# A nanobody against a charged helical face of a hydrolase-like domain

A surface that mixes hydrocarbon with charges of both signs poses a problem for any binder. Nonpolar groups gain from being covered, whereas charged groups give up water at a cost and need suitable partners in return. The KANL3/Tex30 alpha/beta hydrolase-like domain-containing protein from Bacillota presents such a surface, largely helical, and the binder here is a nanobody (VHH).

Target sequence: MKLAVFFPGIGYHCDKPLLYYSRKLVQEYGYEKIVTLNYTYDGKNLRGNEEKMRQAFDSLYIQAENSLKEIAFDQYEQILFISKSIGTIIASAYAKAQRIPCRHILYTPLKETYAFGHEAAVAFIGNSDPWSDVKKVADLSEKQNVKIHIYEGANHSLETKSVRDNLDILKDVMEKTSRYMEESKYERY

Starting nanobody: QVQLQESGGGLVQAGDSLRLSCAASGRTEFINAMGWFRQAPGKEREFVAGIEFIDDSTHYADFVKGRFTISRDNVKNTVYLQMNSLKPEDTAVYYCAAFTVPIFSTRAERWDYWGQGTQVTVSS

Computed backbone of the complex, before any changes:
């Protein structure tokens, strides 16, 4: 049996394009158990504020623990964590703390995501993302042998001001995500 | 389950240097930052310096003004505080601290593990 778990951002919930289409893709690749997290969090203006980010992380991590505590992860032959923004930090921290062998799809990771090692992952980020020093994030990703795809002009939603560009970016991201899911089809991760 | 042990404190004269060490043991693989706080008698514990393990980014309190340098030896799980040009105002108990959350903070309540402290006394 295959398990997919979705760790959204605070304002980027699981029905936003990256996560919505990723959910459809995991269904296509035969993931029988699909879990989507939903956070309750009222904090705002987190970007560039370490204390607010710490407070958000602490709250969201407890919520993730509570949502996932009943899952017997050792009963799944393949586990995939799909995460966005602060959710990439939460997913990575949770996998490390619970010693879950899983693959990661990291949408718009932060430098803090790479505080945890990733045995198998792929990442996607825009070079106009105001949440990250993209060069530093790319360097950290490469040190862990995590392929990172960088999208010219794209922001923290992997979008520009052009709807047509956004559809092209989304298509490319989903094609690479799909290929990554296909690869795990033949390997235990 | 992290234990922190400070060493290197003592009595020195103004203008002298000291190097504090903090060795971490136990479940050290979960540590994402280590640092130093200090507490003088009758005062609140205050942040001195910290280092993030992800990229060795360093953080210093304003009063440090380039006099102190934090560094680490990741092979030994040890963090150092080199304190130069010491002043009587630096007299305090210095505490090593650590946390496992990857998001840095200078607020003492965000740090999960604490050493027992080492006394630094700077006489005029």
């Amino acid at each position: 049996m295959k398990l997919a778990v979705f760790f959204p951002g605070i304002g980027y919930h699981c029905d936003k394009p990256l996560l919505y289409y990723s959910r459809k893709l995991v269904q296509e690749y035969g993931y029988e158990k699909i879990v989507t997290l939903n956070y309750t969090y009222d904090g705002k203006n987190l970007r560039g504020n370490e204390e607010k980010m710490r407070q958000a992380f602490d709250s969201l991590y407890i919520q993730a623990e509570n949502s996932l505590k009943e899952i017997a992860f050792d009963q799944y032959e393949q586990i995939l964590f799909i995460s966005k923004s602060i959710g990439t930090i939460i997913a990575s921290a949770y996998a490390k703390a619970q010693r879950i062998p899983c693959r990661h799809i990291l949408y718009t990771p932060l430098k803090e995501t790479y505080a945890f090692g990733h045995e198998a992952a792929v990442a996607f980020i825009g070079n106009s993302d105001p949440w990250s020093d993209v060069k530093k994030v790319a360097d950290l990703s490469e040190k862990q042998n995590v392929k990172i795809h960088i999208y010219e002009g794209a922001n923290h939603s992997l979008e520009t001001k052009s709807v047509r560009d956004n559809l092209d970016i989304l298509k490319d991201v989903m094609e690479k995500t799909s290929r990554y899911m296909e690869e795990s089809k033949y390997e235990r991760y | 389950q992290v234990q922190l042990q400070e060493s290197g404190g003592g009595l020195v004269q103004a203008g002298d240097s000291l190097r504090l060490s903090c060795a971490a043991s136990g479940r050290t693989e979960f540590i994402n930052a280590m640092g130093w706080f200090r507490q003088a008698p009758g005062k609140e514990r205050e942040f001195v310096a910290g280092i993030e393990f992800i990229d060795d980014s360093t953080h210093y309190a304003d009063f440090v003004k380039g006099r102190f340098t934090i560094s680490r030896d990741n092979v030994k799980n040890t963090v150092y505080l080199q304190m130069n040009s010491l002043k009587p105002e630096d007299t305090a108990v210095y505490y090593c601290a650590a946390f496992t959350v990857p998001i840095f903070s200078t607020r003492a309540e965000r740090w999960d593990y604490w050493g027992q402290g080492t006394q630094v006394t700077v006489s005029s």

Residues are numbered sequentially along each chain, without an antibody numbering scheme. Every structure and every statement about binding comes from computation, not from experiment.

In the starting model, the nanobody's CDR3 places Val101, Pro102 and Ile103 against a patch that includes target Met53, Arg54, Phe57, Ile89 and Phe116. Further along the loop, Ser105, Arg107 and Arg110 meet target Glu51. In CDR2, Ile54 rests on target Ala115 and Leu140, while Glu52 and Asp55 pair with target lysines. Phe30 of CDR1 lies against target Lys96. Each variant is made from, and compared with, the best design so far, called the reference.

## 1. I103L

I103L leaves predicted binding essentially unchanged. Binder Ile103 sits among target Met53, Arg54, Phe57 and Glu112, with a backbone hydrogen bond to Arg54. Leucine preserves all of this and also reaches Ile89. Elsewhere, the backbone of binder Thr106 gains a hydrogen bond to target Glu51, while binder Arg110 loses its salt bridge to Asp58. The site appears to accept either isomer, and the reference stays.

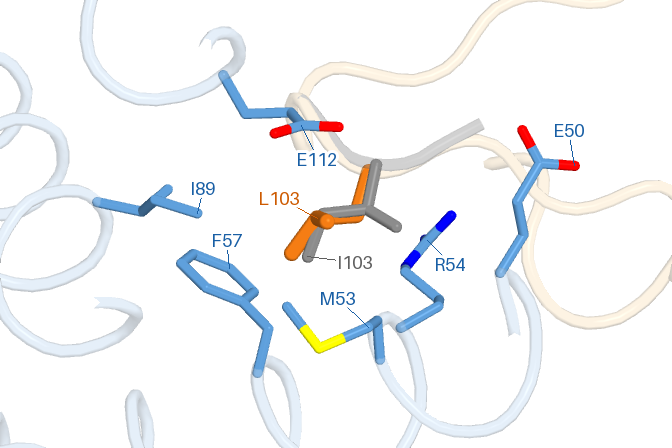
I103L beside target Met53, Arg54, Phe57, Ile89 and Glu112, with the old side chain in gray, the new one in orange and target residues in blue. Each close-up shows one of several predicted models, with close polar atoms joined by dashes; some don't hold up in repeat predictions, and the text doesn't count them.

## 2. F104Y

With F104Y, the modelled interface neither improves nor deteriorates. The CDR3 ring only grazes target Glu50, with or without the added hydroxyl. Binder Ile103 and Ser105 lose their hydrogen bonds to the target, while binder Glu52 moves clear of the similarly charged Glu50. These shifts bring no net advantage, and phenylalanine is kept.

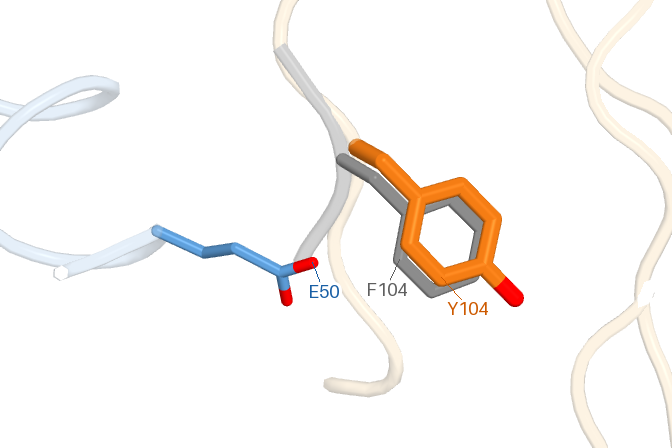
F104Y next to target Glu50.

## 3. E52Q+F99G+P102F

The variant E52Q+F99G+P102F is predicted to bind far more weakly, and no reliable complex emerges. In the reference, binder Glu52 forms a salt bridge with target Lys111, Phe99 brushes Arg54, and Pro102 nestles against Phe57, Ile89 and Phe116. The mutations remove a charge, introduce a flexible glycine and replace a compact, rigid proline with a bulky aromatic group. Any of these could be responsible, and none is adopted.

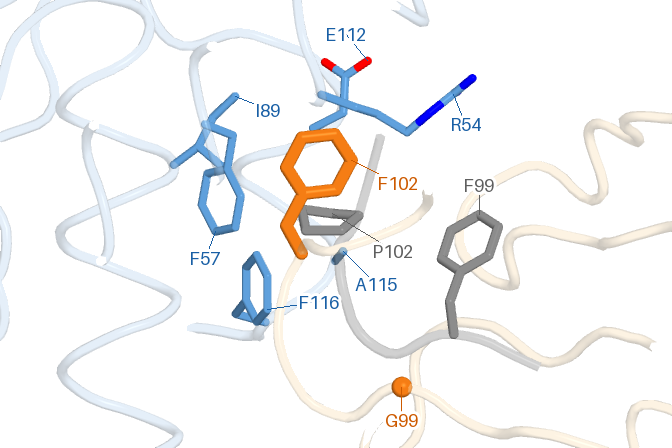
P102F and F99G with target Arg54, Phe57, Ile89 and Phe116.

## 4. D55M

D55M is predicted to weaken binding greatly. Binder Asp55, in CDR2, forms salt bridges with target Lys111 and Lys136, which methionine cannot do. The nanobody docks differently, with Met55 against target Met53, Arg54, Phe57, Ile89 and Glu112, the patch previously held by CDR3. The carboxylate therefore seems to help set the orientation of the whole binder, and it is retained.

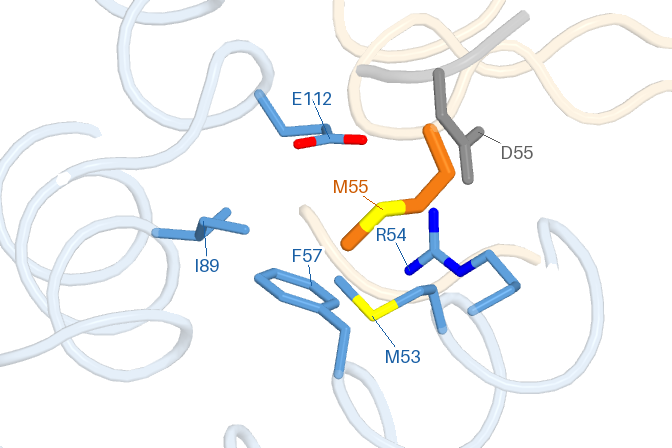
D55M near target Met53, Arg54, Phe57, Ile89 and Glu112, with the old binder laid onto the new pose.

## 5. I103N

The modelled interface deteriorates severely with I103N, leaving the nanobody without a dependable placement. Asparagine is not far from isoleucine in size, but it offers a polar amide where target Met53 and Phe57 previously met hydrocarbon. Burying an amide without hydrogen-bond partners is costly, which may explain why leucine is tolerated and asparagine is not. Ile103 stays.

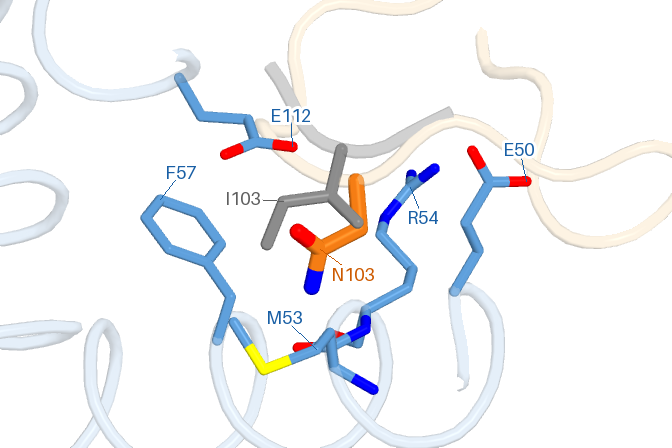
I103N laid onto the earlier design's pose, among target Met53, Arg54, Phe57 and Glu112.

## 6. R110D

R110D makes little difference to predicted binding. Binder Arg110 forms salt bridges with target Glu51 and Asp58. Aspartate gives these up and brings a negative charge near Asp58, and binder Ser105 also loses its hydrogen bond to Glu51. Position 110 still lies against target Arg54 and keeps its backbone hydrogen bond to it. The contacts do not fully explain this tolerance, although salt bridges that compete with water often contribute little. The reference is unchanged.

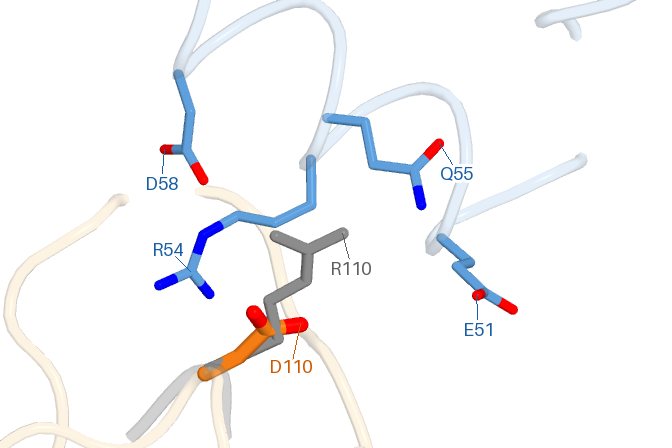
R110D with target Glu51, Arg54 and Asp58.

## 7. I103T

I103T is predicted to bind much more weakly, and its docking is uncertain. Threonine shares isoleucine's branching at the beta carbon, but is shorter and carries a hydroxyl. Branching alone is evidently not enough. Taken with leucine and asparagine, the result suggests that binder position 103 needs a sizeable nonpolar side chain to cover target Met53 and Phe57. Isoleucine remains.

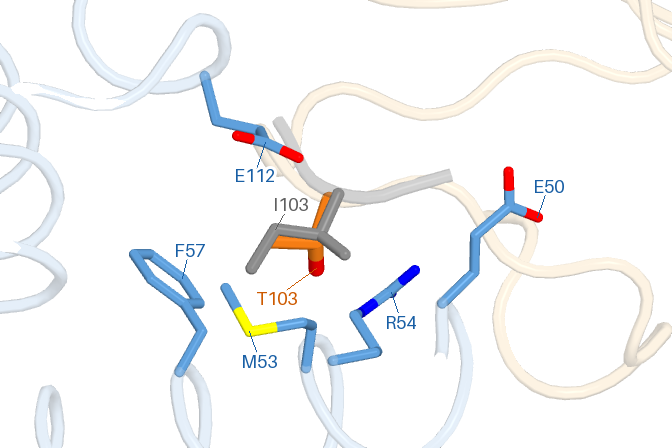
I103T among target Met53, Arg54, Phe57 and Glu112.

## 8. V101S

V101S is predicted to strengthen binding. Binder Val101 makes nonpolar contact with target Arg54 and Phe57. Serine lets go of Phe57, but stays against Arg54 and forms a hydrogen bond with it. Arginine combines a hydrocarbon stem with a strongly hydrogen-bonding tip, so a small hydroxyl-bearing residue plausibly complements it better than valine does. This variant becomes the reference.

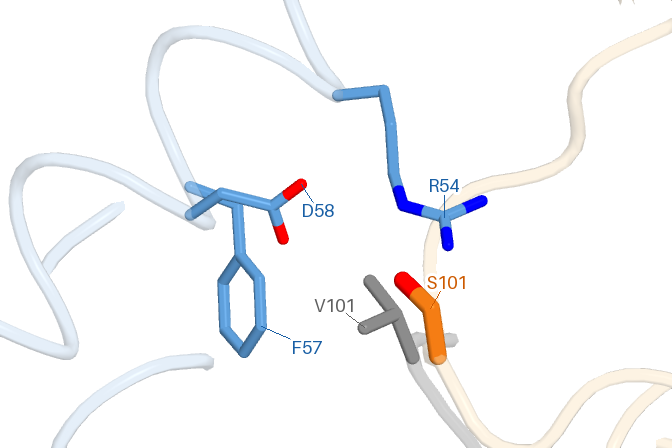
V101S beside target Arg54, Phe57 and Asp58.

## 9. D55Q+P102V+R110K

Predicted binding is far weaker for D55Q+P102V+R110K, which finds no convincing binding mode. Glutamine removes the binder's charge from beside target Lys111 and Lys136. Valine replaces the proline ring that fits against target Phe57, Ile89 and Phe116, and lysine alters the group facing Glu51 and Asp58. The earlier single mutations make position 55 a likelier cause than position 110, but the proline may matter too. The variant is set aside.

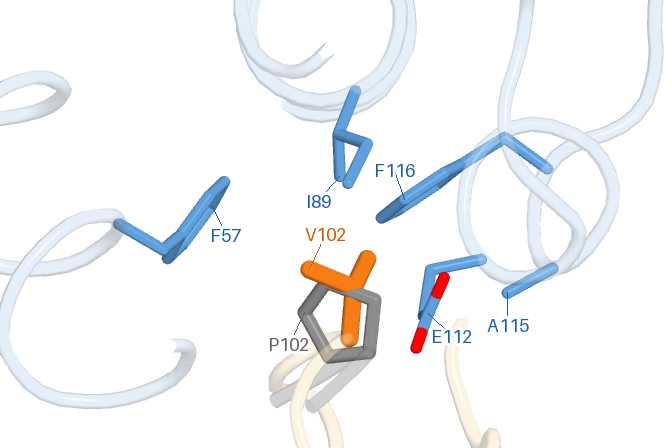
P102V with target Phe57, Ile89 and Phe116.

## 10. R107K

Under R107K, predicted binding holds about level. Binder Arg107 lies against target Glu51 and forms a salt bridge with it. Lysine keeps the contact and the positive charge, but makes no salt bridge in this model. That ion pair appears to be dispensable, though nothing is gained by the exchange, so the reference keeps arginine.

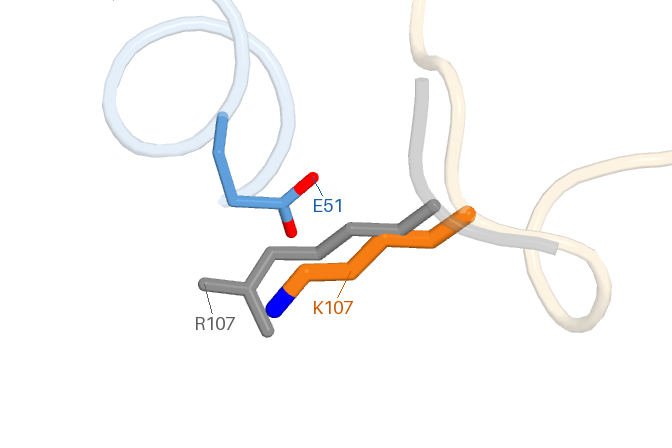
R107K next to target Glu51.

## 11. F104D

F104D is predicted to weaken binding sharply, and the complex can no longer be modelled with confidence. In the current reference, binder Phe104 rests against target Glu50. Aspartate removes the ring and would put a carboxylate beside another carboxylate. Since tyrosine is tolerated here, the cause could be charge repulsion, loss of aromatic bulk that supports the loop, or both. Phe104 is retained.

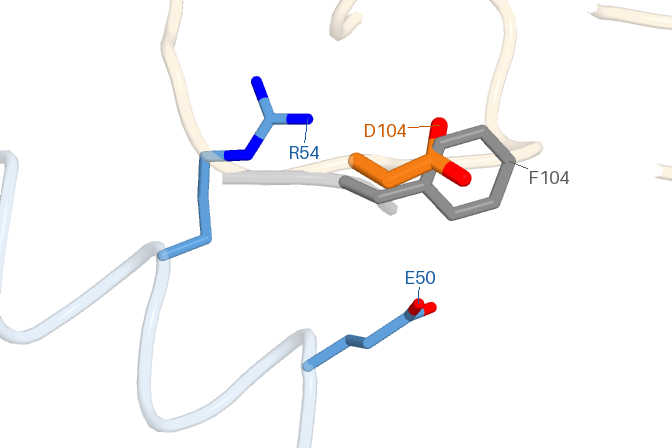
F104D near target Glu50 and Arg54.

## 12. S105Y

S105Y is predicted to bind more weakly. Binder Ser105 forms a hydrogen bond with target Glu51, whereas tyrosine spreads across Glu50, Glu51 and Arg54. The backbone of binder Thr106 gains a hydrogen bond to Glu50, but Arg107 no longer nestles against Glu51 and Arg110 loses its salt bridge to it. The larger ring seems to disturb the polar arrangement around Glu51, so touching more residues does not pay. Serine stays.

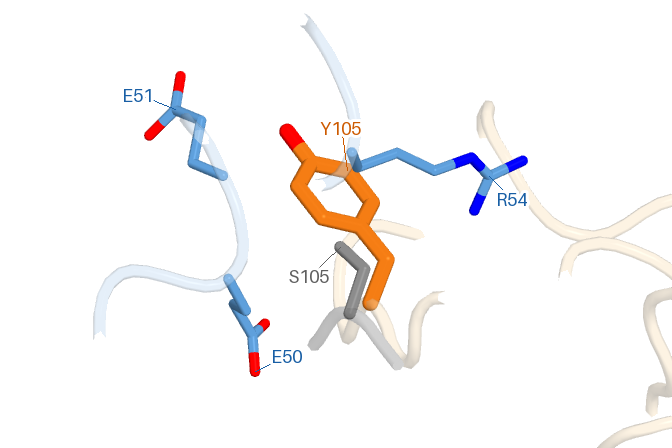
S105Y with target Glu50, Glu51 and Arg54.

## 13. F30Q+I54M+D55R

With F30Q+I54M+D55R, the modelled interface deteriorates drastically and no trustworthy pose remains. In the reference, binder Phe30 covers target Lys96, and binder Ile54 contacts Glu112, Ala115 and Leu140. Both are altered, while the charge reversal at position 55 would confront target Lys111 and Lys136 with another cation. Repulsion there is a reasonable suspect, but the three mutations cannot be separated. None is carried forward.

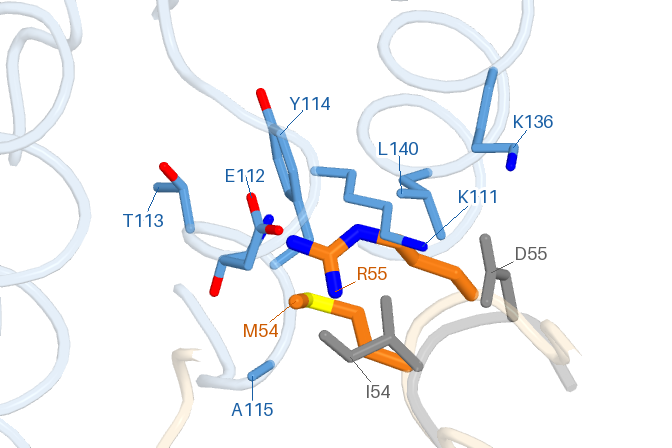
I54M and D55R laid onto the earlier design's pose, near target Lys111, Glu112, Ala115, Lys136 and Leu140.

## 14. E52W+I54V+F104Y

The combination E52W+I54V+F104Y is predicted to weaken binding. Binder Trp52 lies against target Lys111 and Glu112 but cannot form glutamate's salt bridge, and binder Asp55 also loses its ion pair with Lys111. Val54 keeps target Ala115 and Leu140 while exchanging Glu112 for Tyr114, and Tyr104 only skims Glu50. Leaving Lys111 without its acidic partners may account for the decline, although this variant does not isolate the cause. The reference stands.

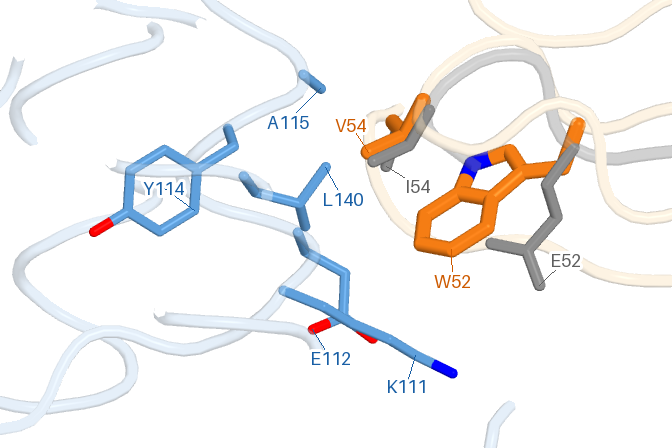
I54V and E52W with target Lys111, Glu112, Tyr114, Ala115 and Leu140.

## 15. I54V

On its own, I54V is predicted to bind more tightly. The shorter side chain again leaves target Glu112 and settles against Tyr114, Ala115 and Leu140. Binder Ser57 gains a hydrogen bond to target Lys111, although binder Glu52 now sits near the similarly charged Glu112. Losing a methylene group may let CDR2 seat more closely. The preceding decline thus points to E52W, or to the mutations acting together, since F104Y alone was neutral earlier. The I54V variant is the new reference.

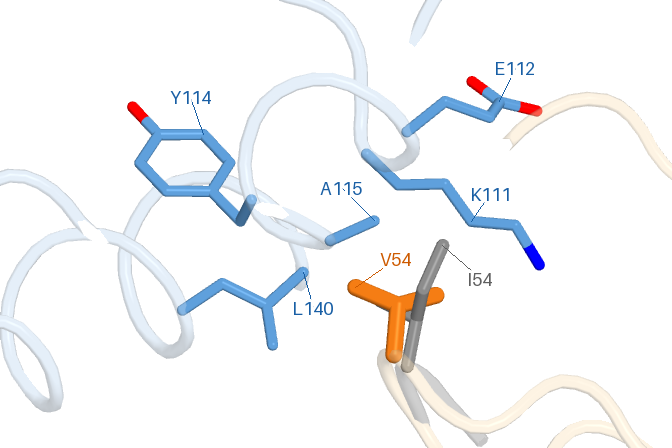
I54V among target Lys111, Glu112, Tyr114, Ala115 and Leu140.

## 16. R107K

Repeated on this reference, R107K has no appreciable effect on predicted binding. This time the binder's lysine keeps both the contact and the salt bridge with target Glu51. The outcome is similar whether or not that bridge forms, which suggests that either cation serves here. The mutation is not adopted.

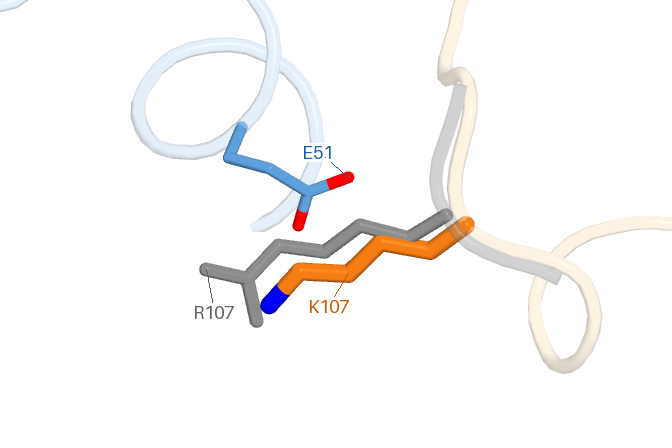
R107K beside target Glu51.

## 17. S101I

The modelled interface deteriorates with S101I. Isoleucine restores the contact with target Phe57 that valine once made, but gives up serine's hydrogen bond to target Arg54. Both branched hydrocarbons fare worse than serine, supporting the inference that binder position 101 gains more from a small polar partner for Arg54 than from covering Phe57. Ser101 is kept.

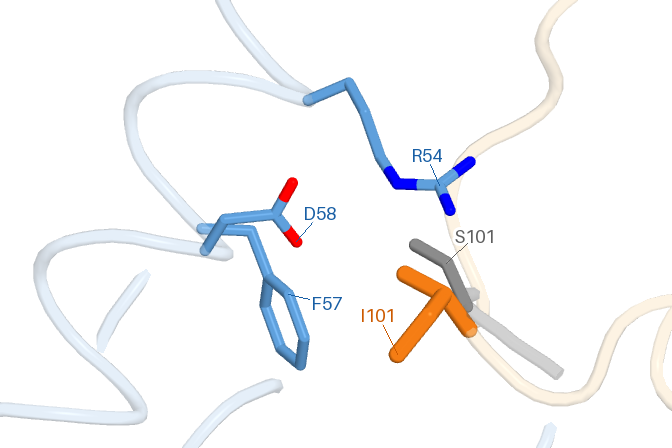
S101I with target Arg54, Phe57 and Asp58.

## 18. F99Q+T106R+R107K

F99Q+T106R+R107K is predicted to strengthen binding. Binder Phe99 makes only glancing contact with target Arg54, whereas glutamine forms a hydrogen bond with it. Thr106 has no lasting contact with the target, whereas arginine reaches Glu50 and forms a salt bridge. Lys107 stays against target Glu51 without an ion pair. Binder Ile103 gains contact with target Ile89 but loses its backbone hydrogen bond to Arg54, and binder Arg110 comes near the positive charge of Arg54.

Because R107K alone is neutral, the new polar contacts at positions 99 and 106 are the likelier source of the gain, though neither is tested separately. All three mutations enter the reference.

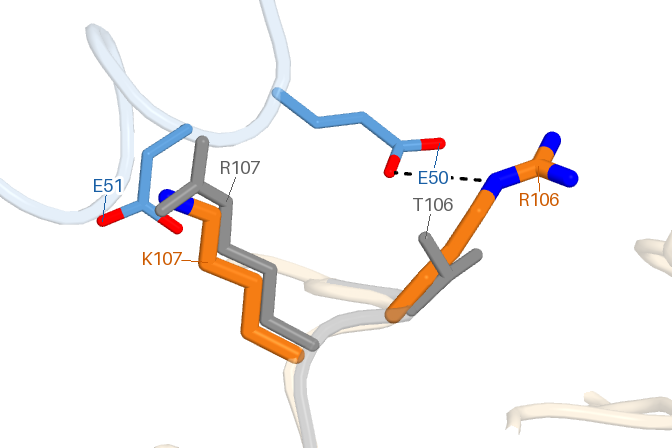
R107K and T106R facing target Glu50 and Glu51.

## What the target asks of a binder

The best design overall carries I54V+F99Q+V101S+T106R+R107K. Its interface is modelled with confidence, and it is predicted to bind far more tightly than the starting nanobody.

Final nanobody: QVQLQESGGGLVQAGDSLRLSCAASGRTEFINAMGWFRQAPGKEREFVAGIEFVDDSTHYADFVKGRFTISRDNVKNTVYLQMNSLKPEDTAVYYCAAQTSPIFSRKAERWDYWGQGTQVTVSS

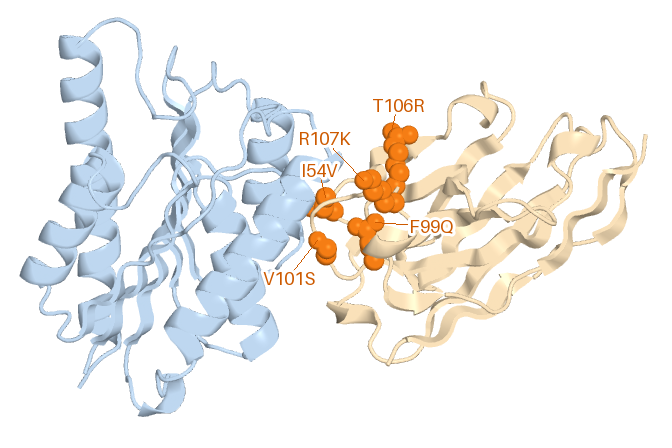
The final complex, with the target in pale blue, the binder in pale orange and the side chains that differ from the start as orange spheres.

The predictions favor a nonpolar center with well-matched polar groups around it. Binder position 103 needs a side chain such as isoleucine or leucine over target Met53 and Phe57. Pro102 covers the adjoining Phe57, Ile89 and Phe116 and is prudent to keep, although it is only ever changed alongside other residues. In CDR2, valine at position 54 suits target Tyr114, Ala115 and Leu140. Asp55 appears to anchor the orientation through target Lys111 and Lys136, with Glu52 also pairing with Lys111.

Around the center, the models prefer serine at binder position 101 as a hydrogen-bond partner for target Arg54, an aromatic ring at 104, and serine over tyrosine at 105. Gln99 facing target Arg54 and Arg106 facing Glu50 are favored as part of a combination. Positions 107 and 110 are more forgiving than their salt bridges suggest.

The predictions argue against a small polar residue at binder position 103, an acid at 104, a branched hydrocarbon at 101, a bulky ring at 105, and loss of the negative charge at 55.